# Side-chain changes in a nanobody against a plasmid-related protein

A surface that mixes hydrophobic and charged groups poses a double problem: a binder must cover the nonpolar side chains closely while giving any buried polar group a partner in place of water. The largely helical site on this plasmid-related protein from Pseudomonadota presented such a mixture.

Target sequence: MSATLTTLKERYSVLLTLAQLAEVLNRSPDGLRISLSSSQSDWADQINSTKVKIGRRVYFRTEGIARLIDEAFSAHDS

Starting nanobody: QVQLQESGGGLVQAGGSLRLSCTTSGMTSDDSIVSWFRQAPGEEREFVGAILPGFGTTDYADSVKGRFTISRDNAKNTFYLQMNSLKTEDTAVYYCAKMPLNGAARRAESQDYWGQGTQVTVSS

Modelled complex:
């Protein structure tokens, strides 16, 4: 679909770990984990809305992250 | 407190080049997108370009596309705006800014932090 989603799926697959998401966002994994666990900001809510738990592991849907990137860099204003 | 500091502004002749720097100091922000805006006297702040550094996606205003490039230092604390083929119309105060992934990079209202600005003057 989007070039962003295609690239993210090629690099990471359909789910991102916290560490992979931190790499995408240019953040430390520990700092990201803390920010997302507080859930006191619209930013954290948007990211956490992509979260998926499989057993005890937490992942973030790559499609959801790609959508957030594409919305931030929307070309429709150009 | 997160602070952004621009540097590298100055006087340059039309057709010339200039590289601006944006350095983050203080506590690390949660914001991931780095943007450049500019403001000429009497005008509103105008989007110049943006990057999501970890992923590498960029966007540029049509007026600067092909002439300006945003990049980062490997240390991840410094971002650059390389400005080539400068025109007198590029004369402005240039600001770097940061925002979270949940807004629009082209909108000044989406930016959480702003630098103090650095003057770029392009003479004919």
């Amino acid at each position: 679909m989007s070039a962003t989603l295609t690239t993210l799926k090629e690099r990471y697959s359909v789910l991102l770990t916290l560490a992979q998401l931190a790499e995408v966002l240019n953040r430390s994994p520990d700092g990201l984990r803390i920010s997302l666990s507080s859930s006191q900001s619209d930013w954290a809510d948007q990211i956490n809305s992509t979260k998926v738990k499989i057993g005890r592991r937490v992942y973030f849907r790559t499609e959801g992250i790609a959508r957030l990137i594409d919305e931030a860099f929307s070309a429709h204003d150009s | 407190q997160v602070q952004l500091q621009e540097s590298g502004g100055g006087l340059v002749q039309a057709g010339g080049s200039l590289r601006l720097s944006c350095t983050t100091s203080g506590m690390t922000s949660d914001d991931s997108i780095v943007s450049w805006f500019r403001q000429a006297p009497g005008e509103e702040r105008e989007f110049v370009g943006a990057i999501l550094p970890g992923f590498g996606t960029t966007d540029y205003a049509d007026s600067v596309k092909g002439r300006f490039t945003i990049s980062r230092d490997n240390a991840k604390n410094t971002f650059y705006l390389q400005m080539n083929s400068l025109k007198t119309e590029d004369t402005a105060v240039y600001y770097c800014a940061k925002m979270p992934l949940n807004g629009a990079a082209r909108r000044a209202e989406s930016q959480d932090y702003w630098g103090q600005g650095t003057q770029v003057t392009v003479s004919s």

Numbering is sequential along each chain and follows no antibody scheme. Target residues are labelled as such, and all others belong to the nanobody, whose binding loops are CDR1, CDR2 and CDR3. Each step made two changes to the working design, the best so far, and was judged against it. All structures and outcomes here were predicted by a model, and none was tested experimentally.

## Step 1: A50D and R106Y

In the model, A50D with R106Y appeared to compromise binding severely. Ala50 had grazed target Phe73, and Arg106 had rested against target Asp77. The variant had no reliable pose, but an acid beside an aromatic ring may have been costly. Neither change was kept.

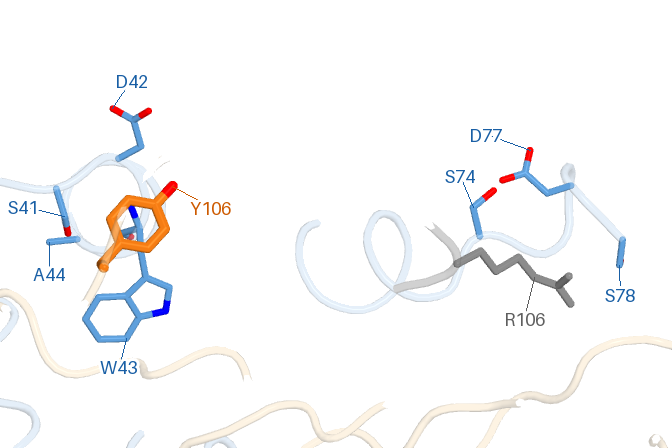
R106Y overlaid on the earlier pose, with the old side chain gray, the new one orange, and target residues including Trp43 and Asp77 blue. Here and below, any dashes link polar atoms that lie close in one sampled model; the text goes by what most predictions agree on, which may be fewer bonds.

## Step 2: F55L and T57D

The predicted effect of F55L and T57D was a large reduction in target engagement. Phe55 had covered target Thr4, Thr7, Leu8 and Ile69, while Thr57 met target Phe73. The discarded variant could not be placed with confidence, perhaps because aspartate disturbed the threonine's fit against that ring.

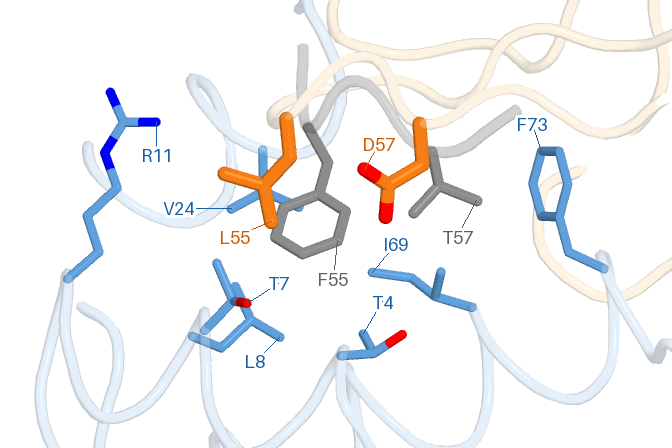
F55L and T57D overlaid on the earlier pose, near target Thr7, Leu8 and Phe73.

## Step 3: D59N and A105T

D59N with A105T probably impaired binding greatly, as modelled, and was dropped. Asp59 had touched target Phe73, and Ala105 had shared a backbone hydrogen bond with target Ala72. No dependable complex emerged, although a branched threonine could have strained that bond.

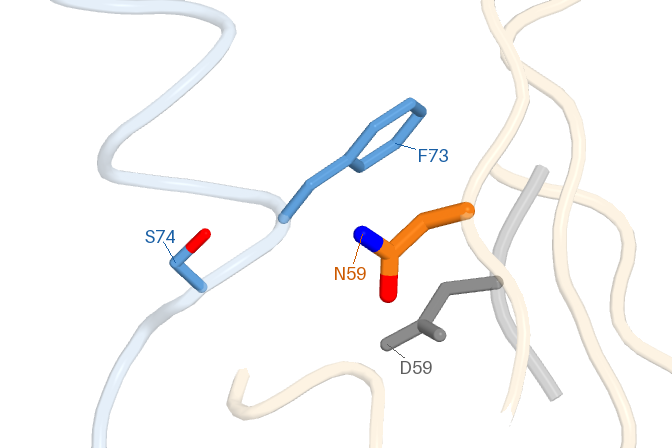
D59N beside target Phe73 and Ser74.

## Step 4: S32P and A104R

The S32P and A104R changes helped predicted binding, and both entered the working design. Pro32 still touched target Leu25 but lacked serine's hydrogen bond to its backbone. Where Ala104 had only brushed target Ala72, Arg104 donated a hydrogen bond to the backbone of target Glu71 and formed a salt bridge with target Asp77. Elsewhere, Thr57 reached target Ile69, and Arg107 reached target Ser78. Arginine's polar contacts, a stiffer CDR1, or both may explain the gain.

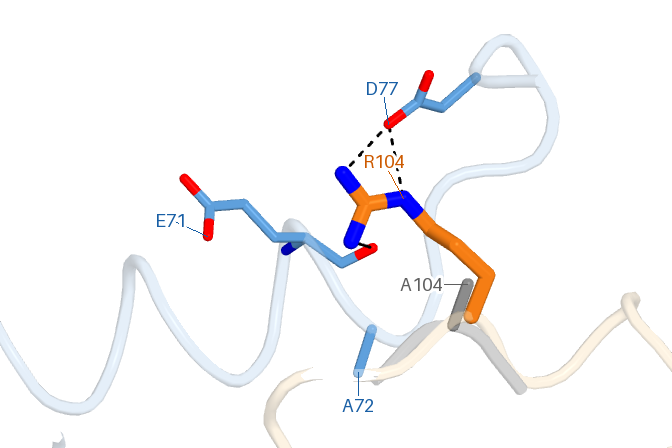
A104R with target Glu71, Ala72 and Asp77.

## Step 5: D30Y and R104L

With D30Y and R104L, binding was expected to decrease, and the working design stood. Asp30 had formed a salt bridge with target Arg27 and a hydrogen bond with target Ser35, whereas Tyr30 merely lay against them. Leu104 touched target Asp77 without either of arginine's polar bonds. Packing apparently could not replace those interactions.

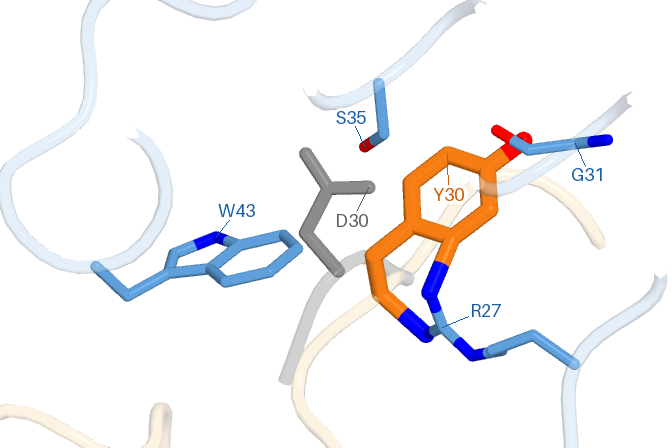
D30Y with target Arg27, Ser35 and Trp43.

## Step 6: T58D and L101V

What T58D and L101V did to predicted binding was weaken it sharply, so neither was retained. Thr58 had scarcely reached target Phe73, but Leu101 had nestled against target Leu68 and Ile69. The shorter valine may have underfilled this hydrophobic patch, though no trustworthy pose was available to show it.

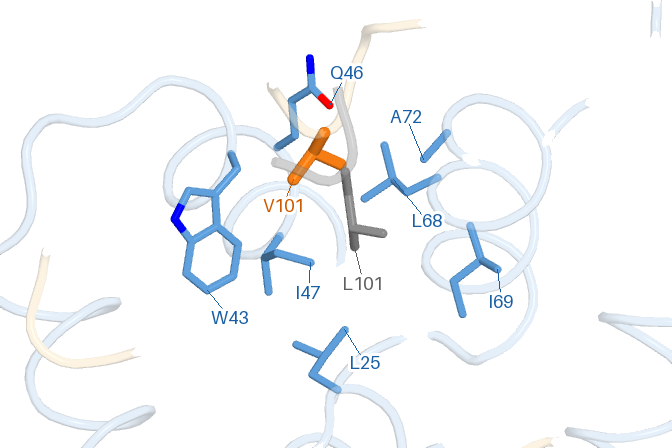
L101V among target Leu25, Leu68 and Ile69.

## Step 7: S29F and N102F

S29F with N102F appeared to compromise modelled binding and was set aside. Both old side chains had only skimmed the target. Phe29 now met target Arg27 and Gly31, adding a backbone hydrogen bond to the former, and Phe102 covered target Asp42, Trp43 and Gln46. Although Arg107 left target Ser78, the contacts did not readily explain the decline.

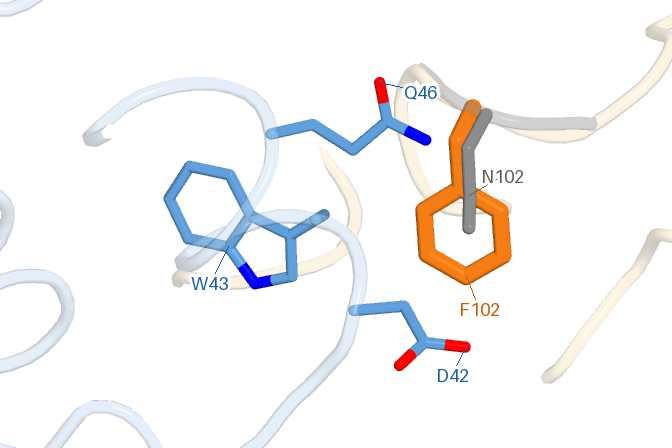
N102F with target Asp42, Trp43 and Gln46.

## Step 8: G54E and R106G

The computed effect of G54E and R106G was much poorer engagement, and both were rejected. Gly54 had lain near target Glu23, Val24 and Asn26, while Arg106 by now touched target Ala75. No convincing pose remained. Crowding, repulsion between the glutamates and a looser CDR3 were all possible causes.

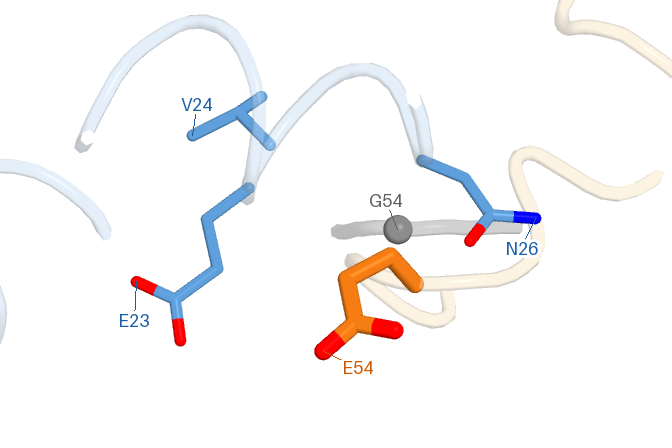
G54E near target Glu23, Val24 and Asn26.

## Step 9: D30L and G103P

By prediction, D30L with G103P probably impaired binding severely, leaving the working design unaltered. The variant's placement was uncertain, but leucine could not reproduce the polar bonds from Asp30 to target Arg27 and Ser35. Proline may also have distorted CDR3 where Gly103 had skirted target Glu71 and Ala72.

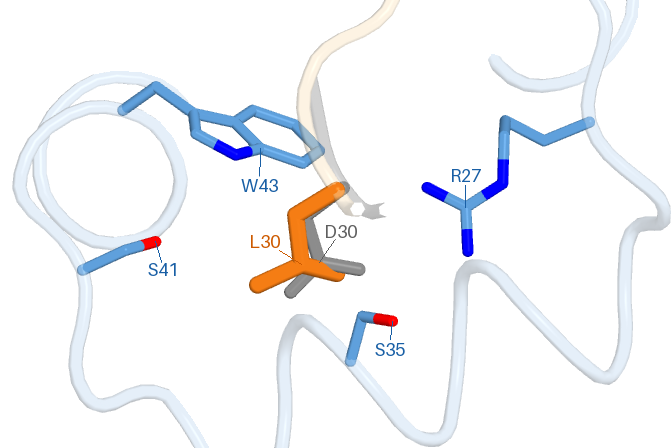
D30L near target Arg27, Ser35 and Trp43.

## Step 10: N102L and R106L

The N102L and R106L changes hurt predicted binding badly and were discarded. Asn102 had brushed target Asp42, Trp43 and Gln46, and Arg106 had leaned on target Ala75. Without a reliable pose, a poor fit of Leu102 could not be distinguished from the cost of losing arginine.

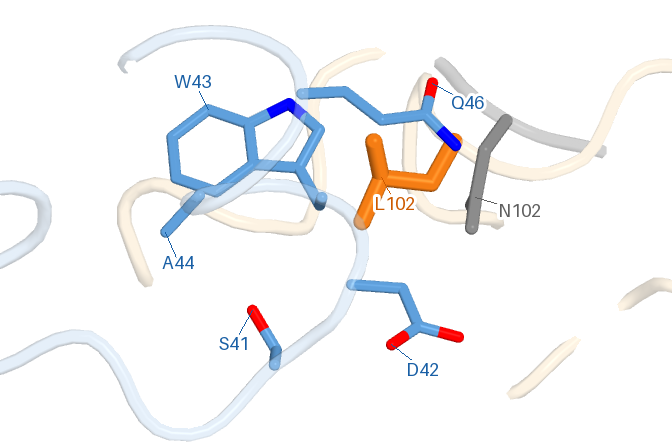
N102L overlaid on the earlier pose, near target Asp42, Trp43 and Gln46.

## Step 11: L52F and R106Q

Once L52F and R106Q were introduced, binding was expected to fall steeply, so neither stayed. Phe52 kept leucine's contacts with target Ile69 and Phe73 and added target Val24 and Leu25. Gln106 exchanged contact with target Ala75 for a hydrogen bond to the backbone of target Phe73. However, Phe55 lost target Arg11 and its backbone bond with target Val24, and Thr57 lost target Ile69. The larger ring may have displaced its CDR2 neighbours.

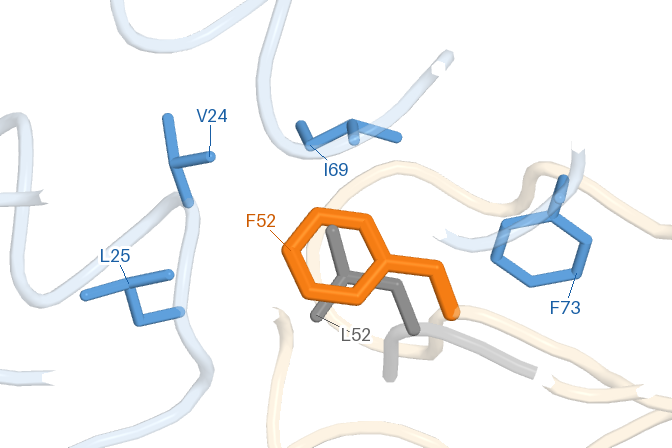
L52F among target Val24, Leu25, Ile69 and Phe73.

## Step 12: L52Y and P100M

What L52Y and P100M did to modelled binding was weaken it greatly. Leu52 had fitted against target Ile69 and Phe73, and Pro100 against target Trp43. The rejected variant found no secure placement, possibly through crowding at position 52 or the loss of proline's restraint on CDR3.

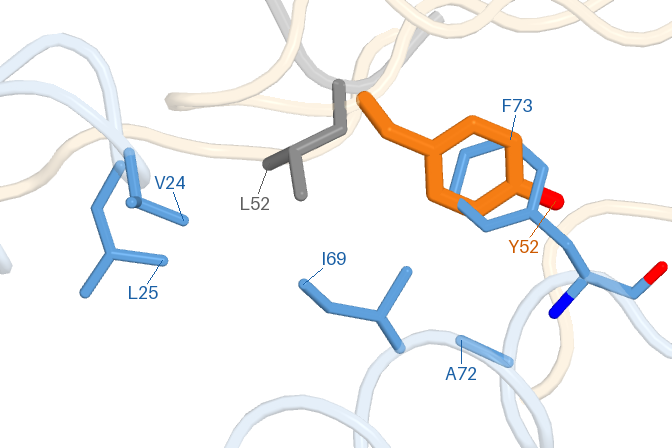
L52Y overlaid on the earlier pose, near target Ile69 and Phe73.

## Step 13: D30W and L52F

D30W with L52F appeared to compromise predicted binding heavily and was dropped. No credible complex resulted. Tryptophan removed the charge that had paired with target Arg27, and phenylalanine may again have overfilled the space beside target Ile69 and Phe73.

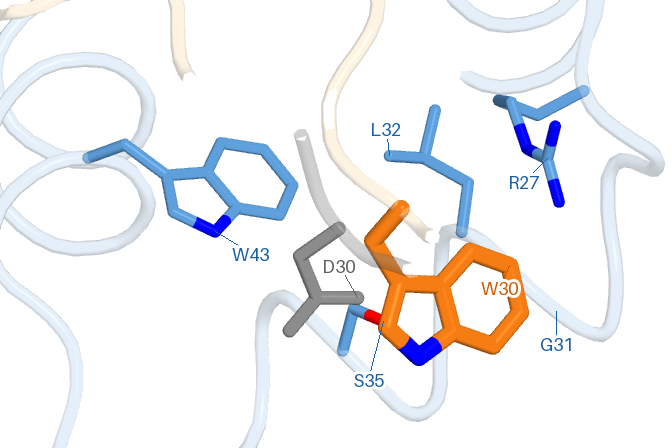
D30W near target Arg27, Ser35 and Trp43.

## Step 14: F55Y and R104L

The predicted effect of F55Y and R104L was reduced engagement, so the working design remained. Tyr55 preserved most of phenylalanine's contacts but lost target Arg11, and Thr57 parted from target Ile69. Leu104 hardly reached the target. As in step 5, losing arginine's bonds to target Glu71 and Asp77 was a plausible cause.

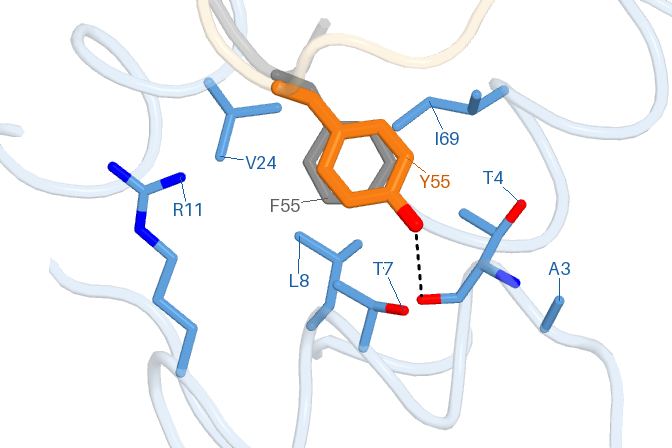
F55Y with target Thr4, Thr7, Leu8 and Arg11.

## Step 15: T28Y and F55L

T28Y with F55L probably improved binding, as computed, and both were carried forward. Tyr28 touched target Arg27 less than threonine had. Leu55 kept target Thr7 and Leu8 but gave up target Thr4, Arg11 and the backbone bond with target Val24, while Thr57 lost target Ile69. These thinner contacts did not explain the gain, but the result cast suspicion on T57D in step 2.

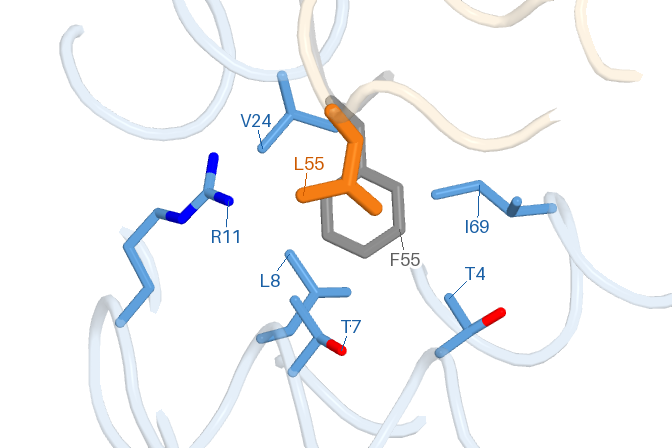
F55L with target Thr7, Leu8 and Val24.

## Step 16: Y28L and L52K

The Y28L and L52K changes hurt modelled binding severely and were not adopted. Tyr28 had only grazed target Arg27, whereas Leu52 had sat against target Ile69 and Phe73. The pose was unresolved, but burying a charge on that nonpolar surface seemed the likelier penalty.

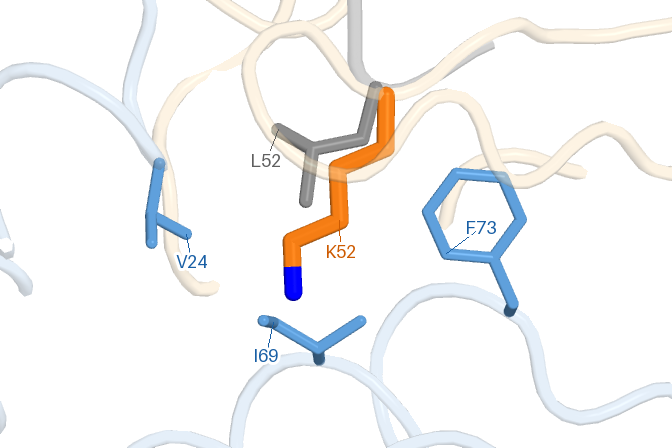
L52K overlaid on the earlier pose, near target Val24, Ile69 and Phe73.

## Step 17: Y28T and N102V

With Y28T and N102V, binding was expected to increase, and the pair joined the working design. The restored Thr28 again rested on target Arg27. Asn102 had been touching target Trp43, and Val102 engaged target Gln46 as well. Compact valine may have suited this space better than phenylalanine or leucine, although its contribution was not isolated.

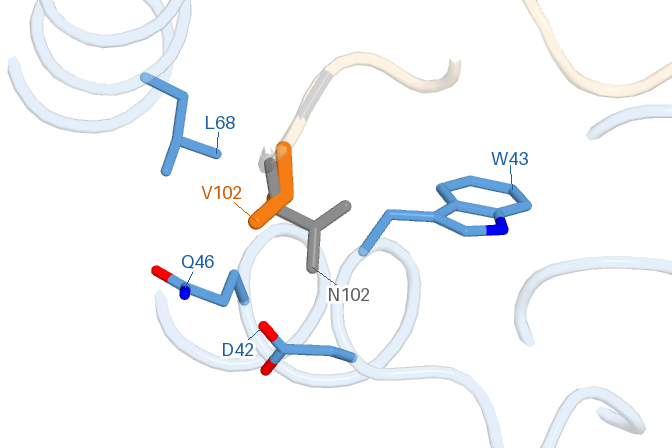
N102V with target Trp43 and Gln46.

## Step 18: L55Y and T57I

What L55Y and T57I did to predicted binding was weaken it sharply, and neither was kept. Tyr55 regained target Thr4 and the backbone bond with target Val24, while Ile57 touched target Ile69 as well as Phe73. Pro53 gained target Asn26, and Thr28 lost target Arg27. The mostly richer contacts left the decline unexplained.

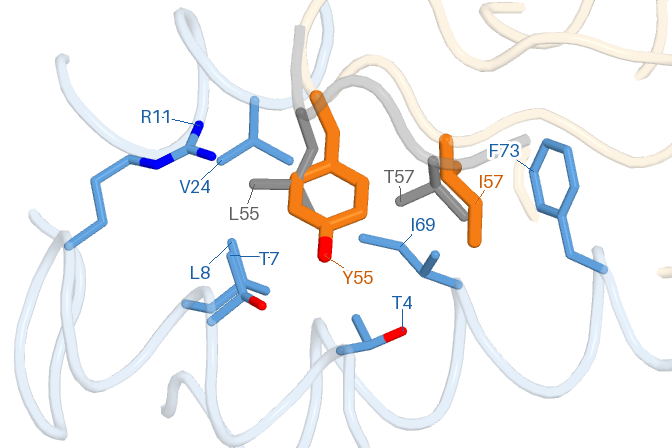
L55Y and T57I with target Thr4, Val24, Ile69 and Phe73.

## The resulting design: S32P, F55L, N102V and A104R

The best design came from step 17. It had a confidently modelled interface and was predicted to bind far better than the starting nanobody.

Final sequence: QVQLQESGGGLVQAGGSLRLSCTTSGMTSDDPIVSWFRQAPGEEREFVGAILPGLGTTDYADSVKGRFTISRDNAKNTFYLQMNSLKTEDTAVYYCAKMPLVGRARRAESQDYWGQGTQVTVSS

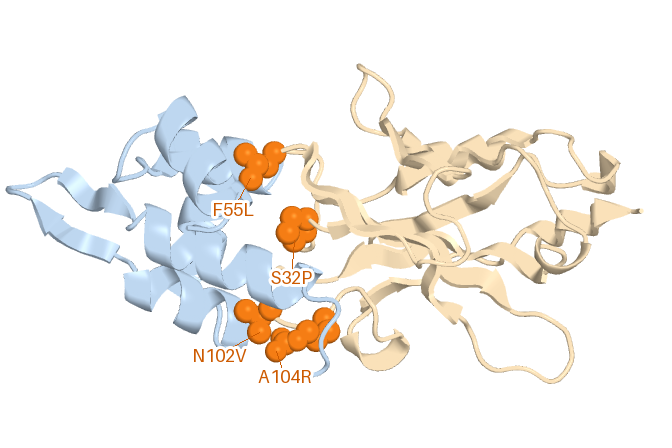
The final complex, with the target pale blue, the nanobody pale orange and the side chains that differ from the start as orange spheres.

## What the target wanted

The predictions favored a hydrophobic core of moderate bulk: Leu52 against target Ile69 and Phe73, and Leu101 against target Leu25, Leu68 and Ile69. Ile33, Thr57 and Asp59 also bordered target Phe73. Nearby, Pro32 met target Leu25, Leu55 covered target Thr7 and Leu8, and the compact Pro100 and Val102 lay against target Trp43.

Around this core, they favored matched polar groups: an acid at position 30 for target Arg27 and Ser35, and arginine at 104 for the backbone of target Glu71, although its salt bridge was absent from the final model. Framework Arg72 hydrogen-bonded to target Asn26, and the backbone of Ala105 to that of target Ala72.

Because changes came in pairs, individual preferences remained inferences. The predictions argued against aromatic or charged residues at position 52, new acids in CDR2, and replacing Asp30, Arg104 or Arg106. Side chains of suitable size and polarity were favored over those that simply touched more of the target.